# An antibody interface on a DUF1413 domain-containing protein

The binder, an antibody Fv, covered a largely helical surface and an adjoining loop on a DUF1413 domain-containing protein from Eubacteriales. All structures and binding outcomes described here were predictions, and experiments might show otherwise.

Target sequence: MDLLSRAIGRLETLDSNTQFILEDLFTSKEWSNLQNLNQTYSLGRSFKKVVDLNVLSVEALPDNGGTQRYKKI

Starting design: VH: QVQLVQSGAEVKKPGSSVKVSCKASGYTFSSDVISWVRQAPGQGLEWMGHILPVVDKTNYAQKFQGRVTITADKSTSTAYMELSSLRSEDTAVYYCARLDFTLKDDYGLDYWGQGTTVTVSS VL: QSVLTQPPSASGTPGQRVTISCSGSSSNIGRGGVNWYQQLPGTAPKLLIYDNNKRPRGVPDRFSGSKSGTSASLAISGLQSEDEADYYCAAYDSIDYTTVFGGGIKLTVL

The two are predicted to dock like this:
Amino acid sequence: MDLLSRAIGRLETLDSNTQFILEDLFTSKEWSNLQNLNQTYSLGRSFKKVVDLNVLSVEALPDNGGTQRYKKI
Amino acid sequence: QVQLVQSGAEVKKPGSSVKVSCKASGYTFSSDVISWVRQAPGQGLEWMGHILPVVDKTNYAQKFQGRVTITADKSTSTAYMELSSLRSEDTAVYYCARLDFTLKDDYGLDYWGQGTTVTVSS
Amino acid sequence: QSVLTQPPSASGTPGQRVTISCSGSSSNIGRGGVNWYQQLPGTAPKLLIYDNNKRPRGVPDRFSGSKSGTSASLAISGLQSEDEADYYCAAYDSIDYTTVFGGGIKLTVL
């Protein structure tokens, strides 16, 4: 919950048409800590669901087999 | 446990507005979605829109764009739906319902308020 | 007209098995989980089935759901008089970002 709010807060600073992945919204240190706590998968699922609910100005880009990519609108 | 309690019935004239409240308890209000669904007499269910309180962001059905406003007050764990420019066709029971955010590929509304009857008549 | 298509009514006798259908599209039922709601007269809808075939706590196992392509079914075995209600299918439309419902089916228990 607090992690999701943090990601959404970082998102609001991105320029329109910026492409990103969830990891890009965190520092390397923050992301490593999330990986060590096994929290990146659950956070990724939650972030994708918020995007799919159409309550953010973010578009999920087509799946190409890698990490889910997004575009700030 | 989880409970959504709505404000009482309303009788309104055409052209006015109505604001229905939905007070939540038994869960962390800010973290789950509140949806609004209405049902005209003898008719089916019609989704109006939803809000995610943690980000204070909404999404509305196209039919209601420009007439509906959904808000949330996290300090009182209460969601609101306001419908303006009322017509007789807006006579319906209005429900709030929770979408459990933790279910990834499911958008089911697992808890519903008791409903608020809004009657629009001249 | 409702986005998801359901027959308007169905009937059965106590003890029978009835099946209720729901037809949608690739943008809703074809992509995501189907939900079923039971609405008893004068009450709010109640979530009966989620994610195609899962039951919330308290829903008897004589209610079952299934999905094939863009169609879904709710089956009620061992039909009881208290099962007389309206039943709605629902899904999330990922093109329009909306929750969509069937028109509802009135089940009568004779």

Residues were numbered sequentially along each chain. On the target, helical L4, I8, V50 and L53 formed a hydrophobic patch that extended to V55 in the loop, accompanied by basic R45 and K49, acidic D52, and polar S5, S46 and N54. In the starting design, heavy CDR-H3 lay along the helix from target R45 to L53, CDR-H2 reached target S5, I8 and the loop, and light CDR-L3 met target D52 to N54. Each mutant was made from and compared with the working design, meaning the best so far.

## The CDR-H2 edge

Heavy N59I ranked worse than the starting design. The asparagine had rested against target N54 and hydrogen-bonded to it, a pairing of amides that isoleucine could not reproduce. That loss may have mattered, but the mutant could not be placed reliably on the target, so its contacts remained unknown.

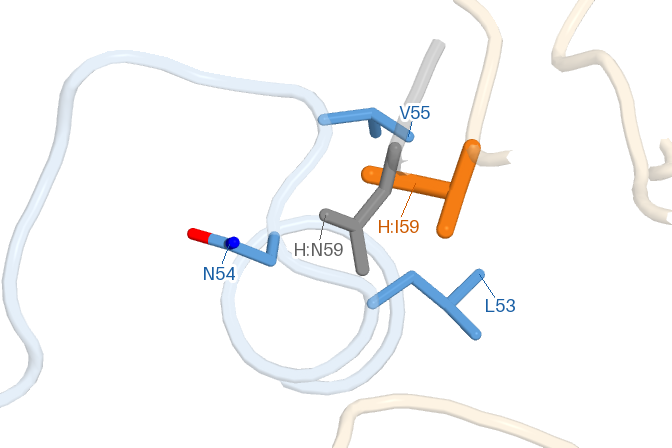
Heavy N59I is shown near target L53, N54 and V55, with the old side chain in gray, the new one in orange and target residues in blue. The close-ups each come from a single predicted structure, whose polar contacts are dashed; the discussion ignores those that don't recur across predictions.

Heavy H50R also ranked worse. Arginine still lay against target L53 but lacked the histidine's hydrogen bond to that residue's backbone, and the bond from the heavy D100 backbone to target K49 disappeared too. The compact ring probably positioned its donor better than the long, charged replacement did.

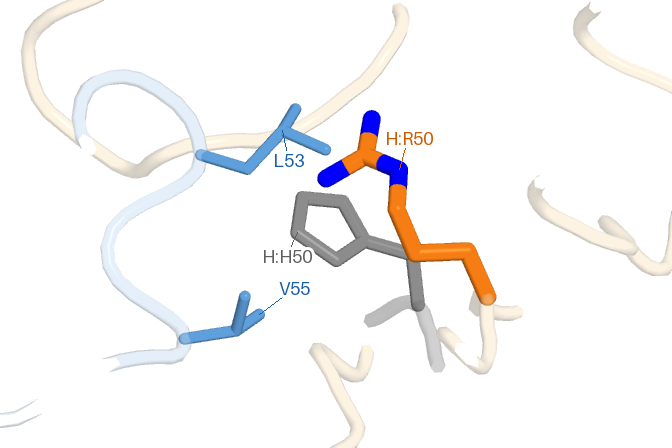
Heavy H50R is shown beside target L53 and V55.

## CDR-H3 and its neighbours along the helix

With heavy K104G, the design ranked better. The lysine had pressed against target R45, bringing like charges together, whereas glycine formed a backbone hydrogen bond to target K49. The heavy F101 backbone also gained a bond to target S46. Relief of repulsion, perhaps with added flexibility, apparently let the loop settle against the helix. This mutant became the working design.

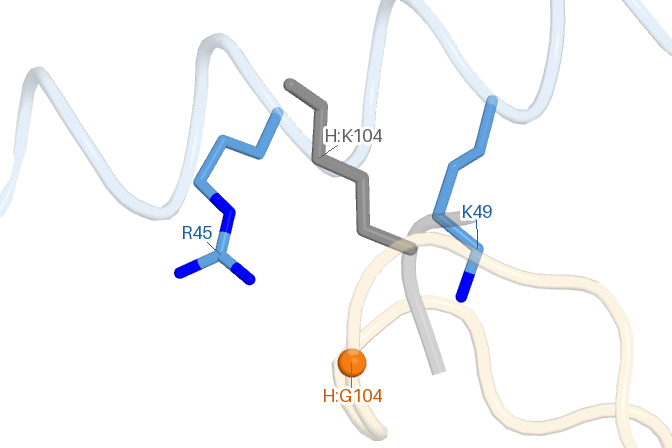
Heavy K104G is shown with target R45 and K49.

The paired edits heavy V54I and Y107F ranked better again, and both were carried forward. In CDR-H2, the larger isoleucine kept valine's contact with target I8 and also reached S5. Phenylalanine gave up the tyrosine's hydrogen bond to the target K49 backbone while staying against K49 and L53. Fuller packing in CDR-H2 was a plausible explanation, although neither edit was tested alone.

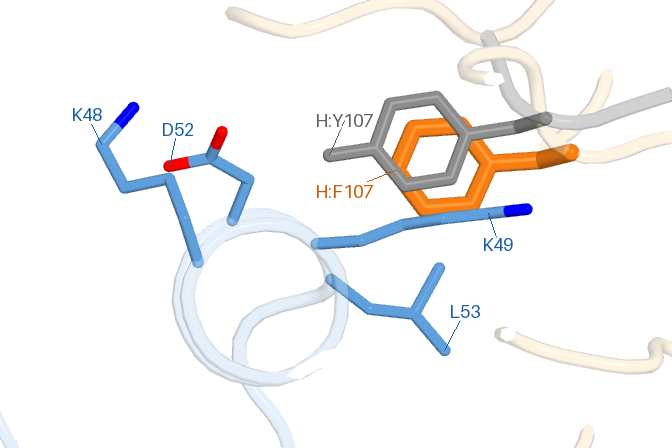
Heavy Y107F is shown among target K48, K49, D52 and L53.

Combining heavy D105P with F107Y produced a mutant that ranked far worse. The aspartate had formed a salt bridge with target R45. Proline instead sat against target K49 and L53, where heavy F107 had been, and the tyrosine found no lasting contact. Backbone hydrogen bonds from heavy D100, F101 and G104 were lost, suggesting a rearranged loop.

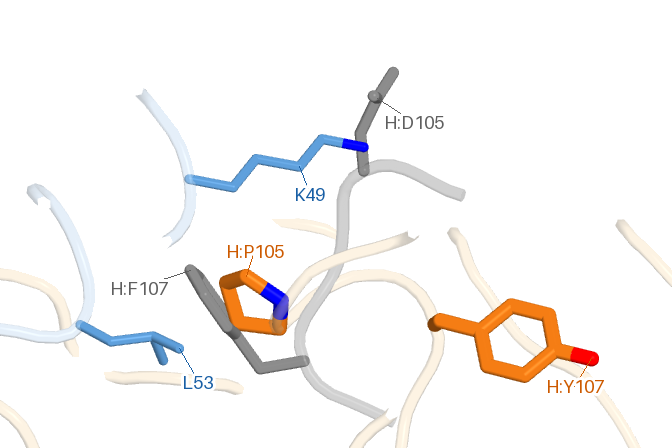
Heavy D105P and F107Y are shown near target K49 and L53, with the old binder superimposed on the new pose.

A mutant carrying heavy L99T, heavy F101T and light Y97D likewise ranked far worse. Heavy L99 had touched target L53, heavy F101 had covered target L4, K49, V50 and L53, and light Y97 had leaned on target N54. Smaller, more polar side chains presumably covered this surface poorly, but no dependable binding geometry emerged and the edits could not be judged separately.

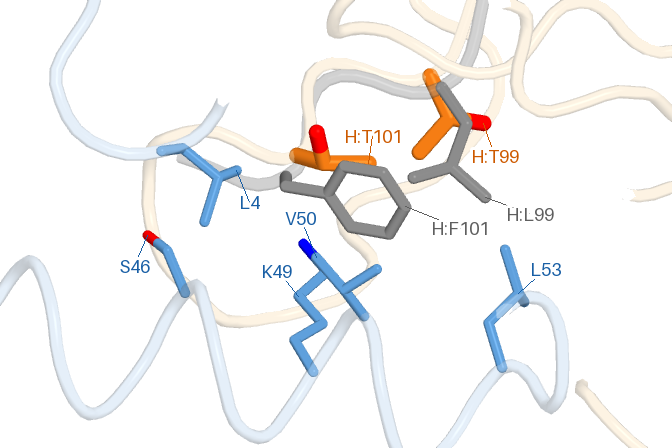
Heavy F101T and L99T are shown by target L4, S46, K49, V50 and L53, with the mutant superimposed on the earlier design's pose.

On its own, heavy D105T ranked far worse. Threonine only grazed target K49 and offered no charge to replace the salt bridge with R45. Hydrogen bonds from heavy N59 and the heavy D100 backbone also vanished. A small polar side chain thus seemed an inadequate substitute for the carboxylate.

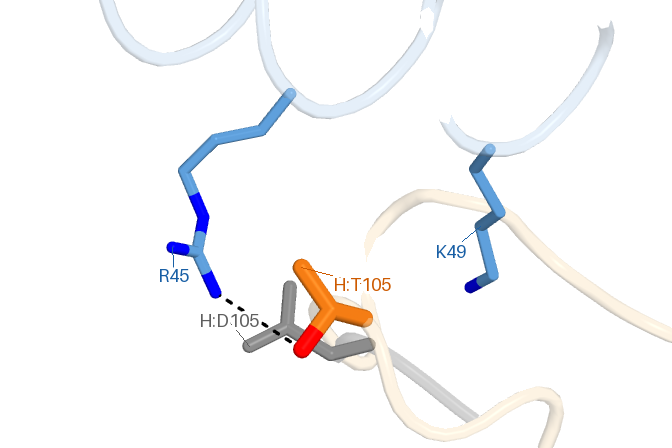
Heavy D105T is shown next to target R45 and K49.

A bulky edit at the same position, heavy D105W, ranked far worse as well. Tryptophan lay against target R45 without balancing its charge, and heavy D100 again lost its backbone bond to target K49. Together with the threonine result, this implied that charge pairing mattered more here than contact alone.

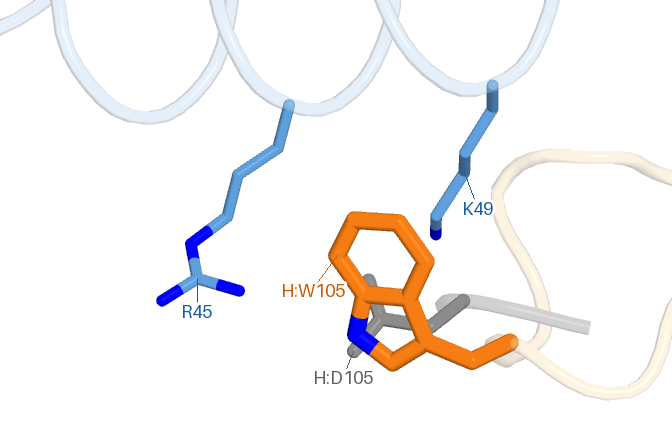
Heavy D105W is shown with target R45 and K49.

When heavy K57R, D105A and F107W were introduced together, the result ranked far worse. Arginine preserved the CDR-H2 contact with target V55, and tryptophan those with target K49 and L53. Alanine, however, merely brushed K49 and surrendered the salt bridge, while heavy D100 and D106 lost their backbone bonds to that lysine. The single edits at heavy 105 made the missing aspartate a likely contributor, without clearing the other changes.

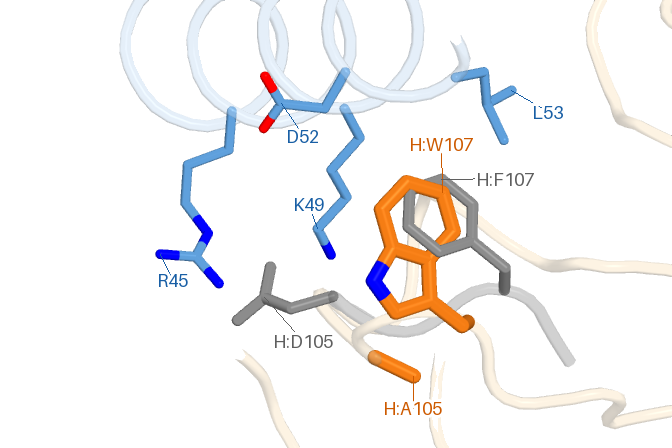
Heavy F107W and D105A are shown among target R45, K49, D52 and L53.

## The hydrophobic patch and its rim

Heavy F101R ranked worse than the working design. Arginine kept the backbone bond to target S46 and the contact with L4, and it added a salt bridge with target D2. It no longer covered target K49, V50 or L53, however. The new charge pair apparently did not repay the loss of nonpolar packing.

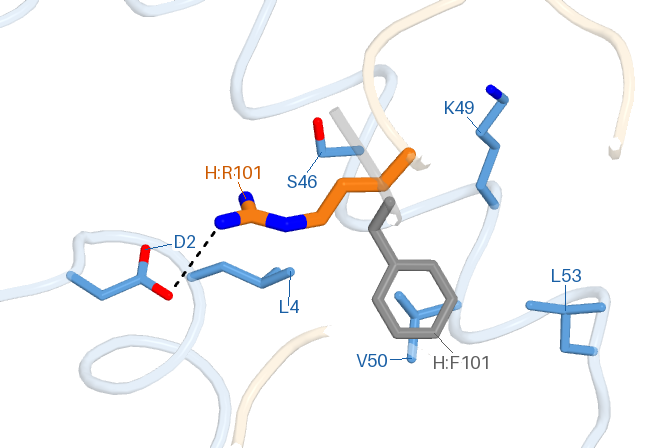
Heavy F101R is shown with target D2, L4, S46, K49, V50 and L53.

The combination of heavy V55I, D106S and F107L also ranked worse. Heavy residue 55 moved from target L56 to target I8 and V55, while heavy I54 lost touch with I8. Serine lacked the aspartate's backbone bond to target K49, and leucine reached K49 but no longer L53. These losses may have outweighed the gains, which included a salt bridge between heavy D105 and target K49.

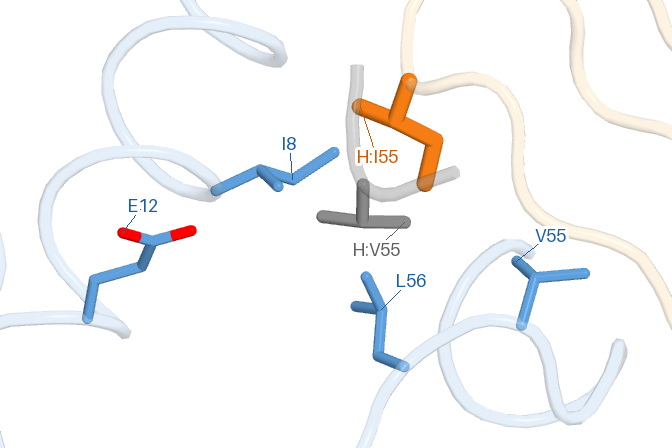
Heavy V55I is shown near target I8, E12, V55 and L56.

The conservative edit heavy F101M ranked worse. Methionine met the same target residues as phenylalanine and retained the backbone bond to target S46, so its own contacts did not explain the result. Indirect effects were possible: heavy V33 and light Y92 lost interactions with target L53, and light K54 came near the similarly charged target R45.

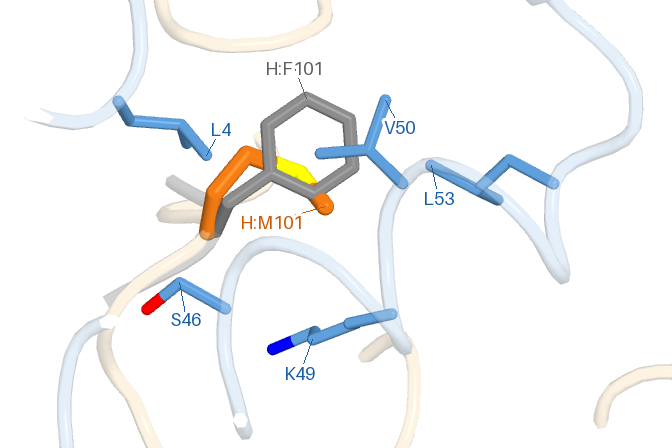
Heavy F101M is shown among target L4, S46, K49, V50 and L53.

Heavy I54V, L99W and F101N together ranked far worse. Valine no longer reached target S5, and asparagine kept only the contact with target L4 and the backbone bond to S46. Tryptophan spread from target L53 onto K49 and V50, surface previously covered by heavy F101, while heavy D100 and L103 lost their backbone bonds to K49. Filling the patch from another position may have distorted the loop.

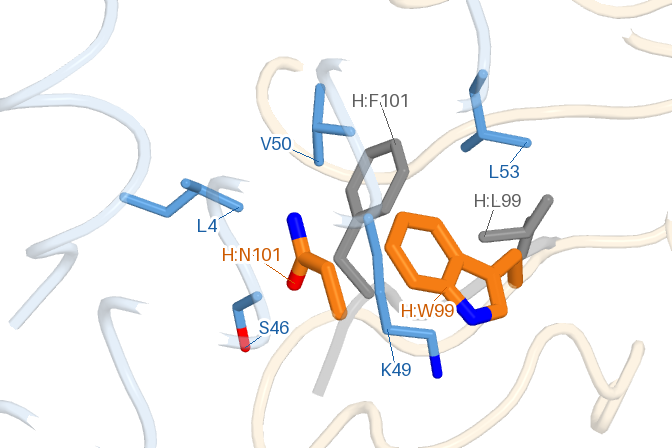
Heavy F101N and L99W are shown with target L4, S46, K49, V50 and L53.

Pairing heavy L103Y with F107Y also gave a mutant that ranked far worse. Heavy Y103 lost the leucine's backbone bond to target K49 and only skimmed target L3 and S46. Heavy Y107 kept its packing and added hydrogen bonds to the backbone of target K49 and V50, but heavy D100 and D106 released K49. Disruption around that lysine was a likely cost, though not one attributable to either edit alone.

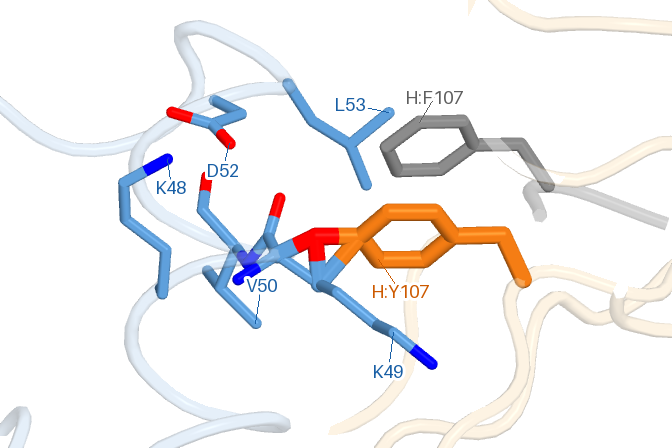
Heavy F107Y is shown beside target K48, K49, V50, D52 and L53.

The mutant with heavy K57S, F101P and F107Y ranked better, and all its edits were kept. Serine maintained the lysine's contact with target V55 and added a hydrogen bond to its backbone. Proline covered less than phenylalanine, but still met target L4 and V50, and its backbone bonded to both S46 and K49. Tyrosine stayed against target K49 and L53, and heavy H50 regained its bond to the L53 backbone. Proline may have held the loop in a suitable shape, although the individual contributions were unresolved.

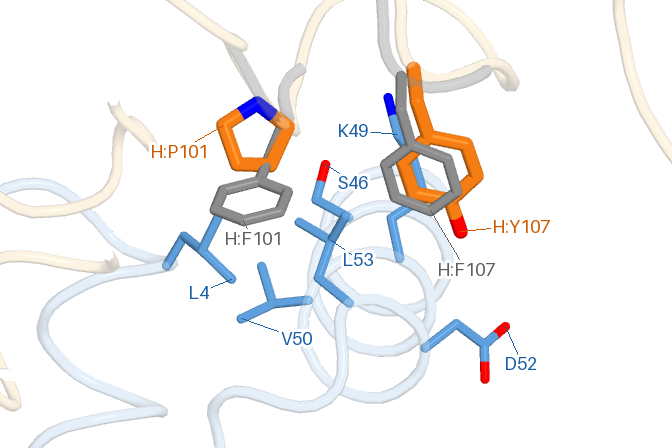
Heavy F101P and F107Y are shown among target L4, S46, K49, V50, D52 and L53.

## The interface as a whole

This last mutant was the best overall and ranked far better than the start, with a confidently predicted interface. It carried heavy V54I, K57S, F101P and K104G, heavy 107 having returned to tyrosine.

Final design: VH: QVQLVQSGAEVKKPGSSVKVSCKASGYTFSSDVISWVRQAPGQGLEWMGHILPIVDSTNYAQKFQGRVTITADKSTSTAYMELSSLRSEDTAVYYCARLDPTLGDDYGLDYWGQGTTVTVSS VL: QSVLTQPPSASGTPGQRVTISCSGSSSNIGRGGVNWYQQLPGTAPKLLIYDNNKRPRGVPDRFSGSKSGTSASLAISGLQSEDEADYYCAAYDSIDYTTVFGGGIKLTVL

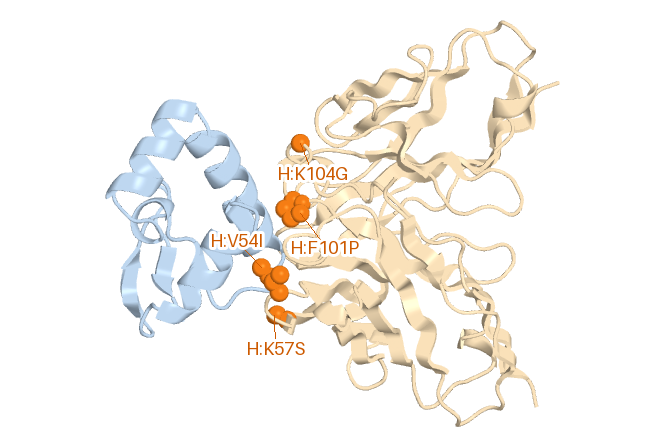
The final complex is shown with the target in pale blue, the binder in pale orange and side chains that differ from the start as orange spheres.

The predictions favored a CDR-H3 that complemented the target's basic residues: aspartate at heavy 105 opposite R45, glycine rather than lysine at heavy 104, and backbone hydrogen bonds to K49 from heavy 101, 103, 104 and 106. Over target L4 and V50, they favored a nonpolar ring at heavy 101, either phenylalanine or, with its accompanying edits, proline. Both phenylalanine and tyrosine at heavy 107 served against target K49 and L53 in better-ranked designs.

Around this core, the preferred design placed heavy H50 and L99 on target L53, heavy I54 on target S5 and I8, and a small hydrogen-bonding serine at heavy 57 beside target V55. It retained heavy N59, and light Y92 and Y97 covered target D52 to N54. The predictions disfavored removing the charge at heavy 105, placing arginine at heavy 50 or a long flexible side chain at heavy 101, and making bulky CDR-H3 edits that came at the expense of backbone bonds to target K49.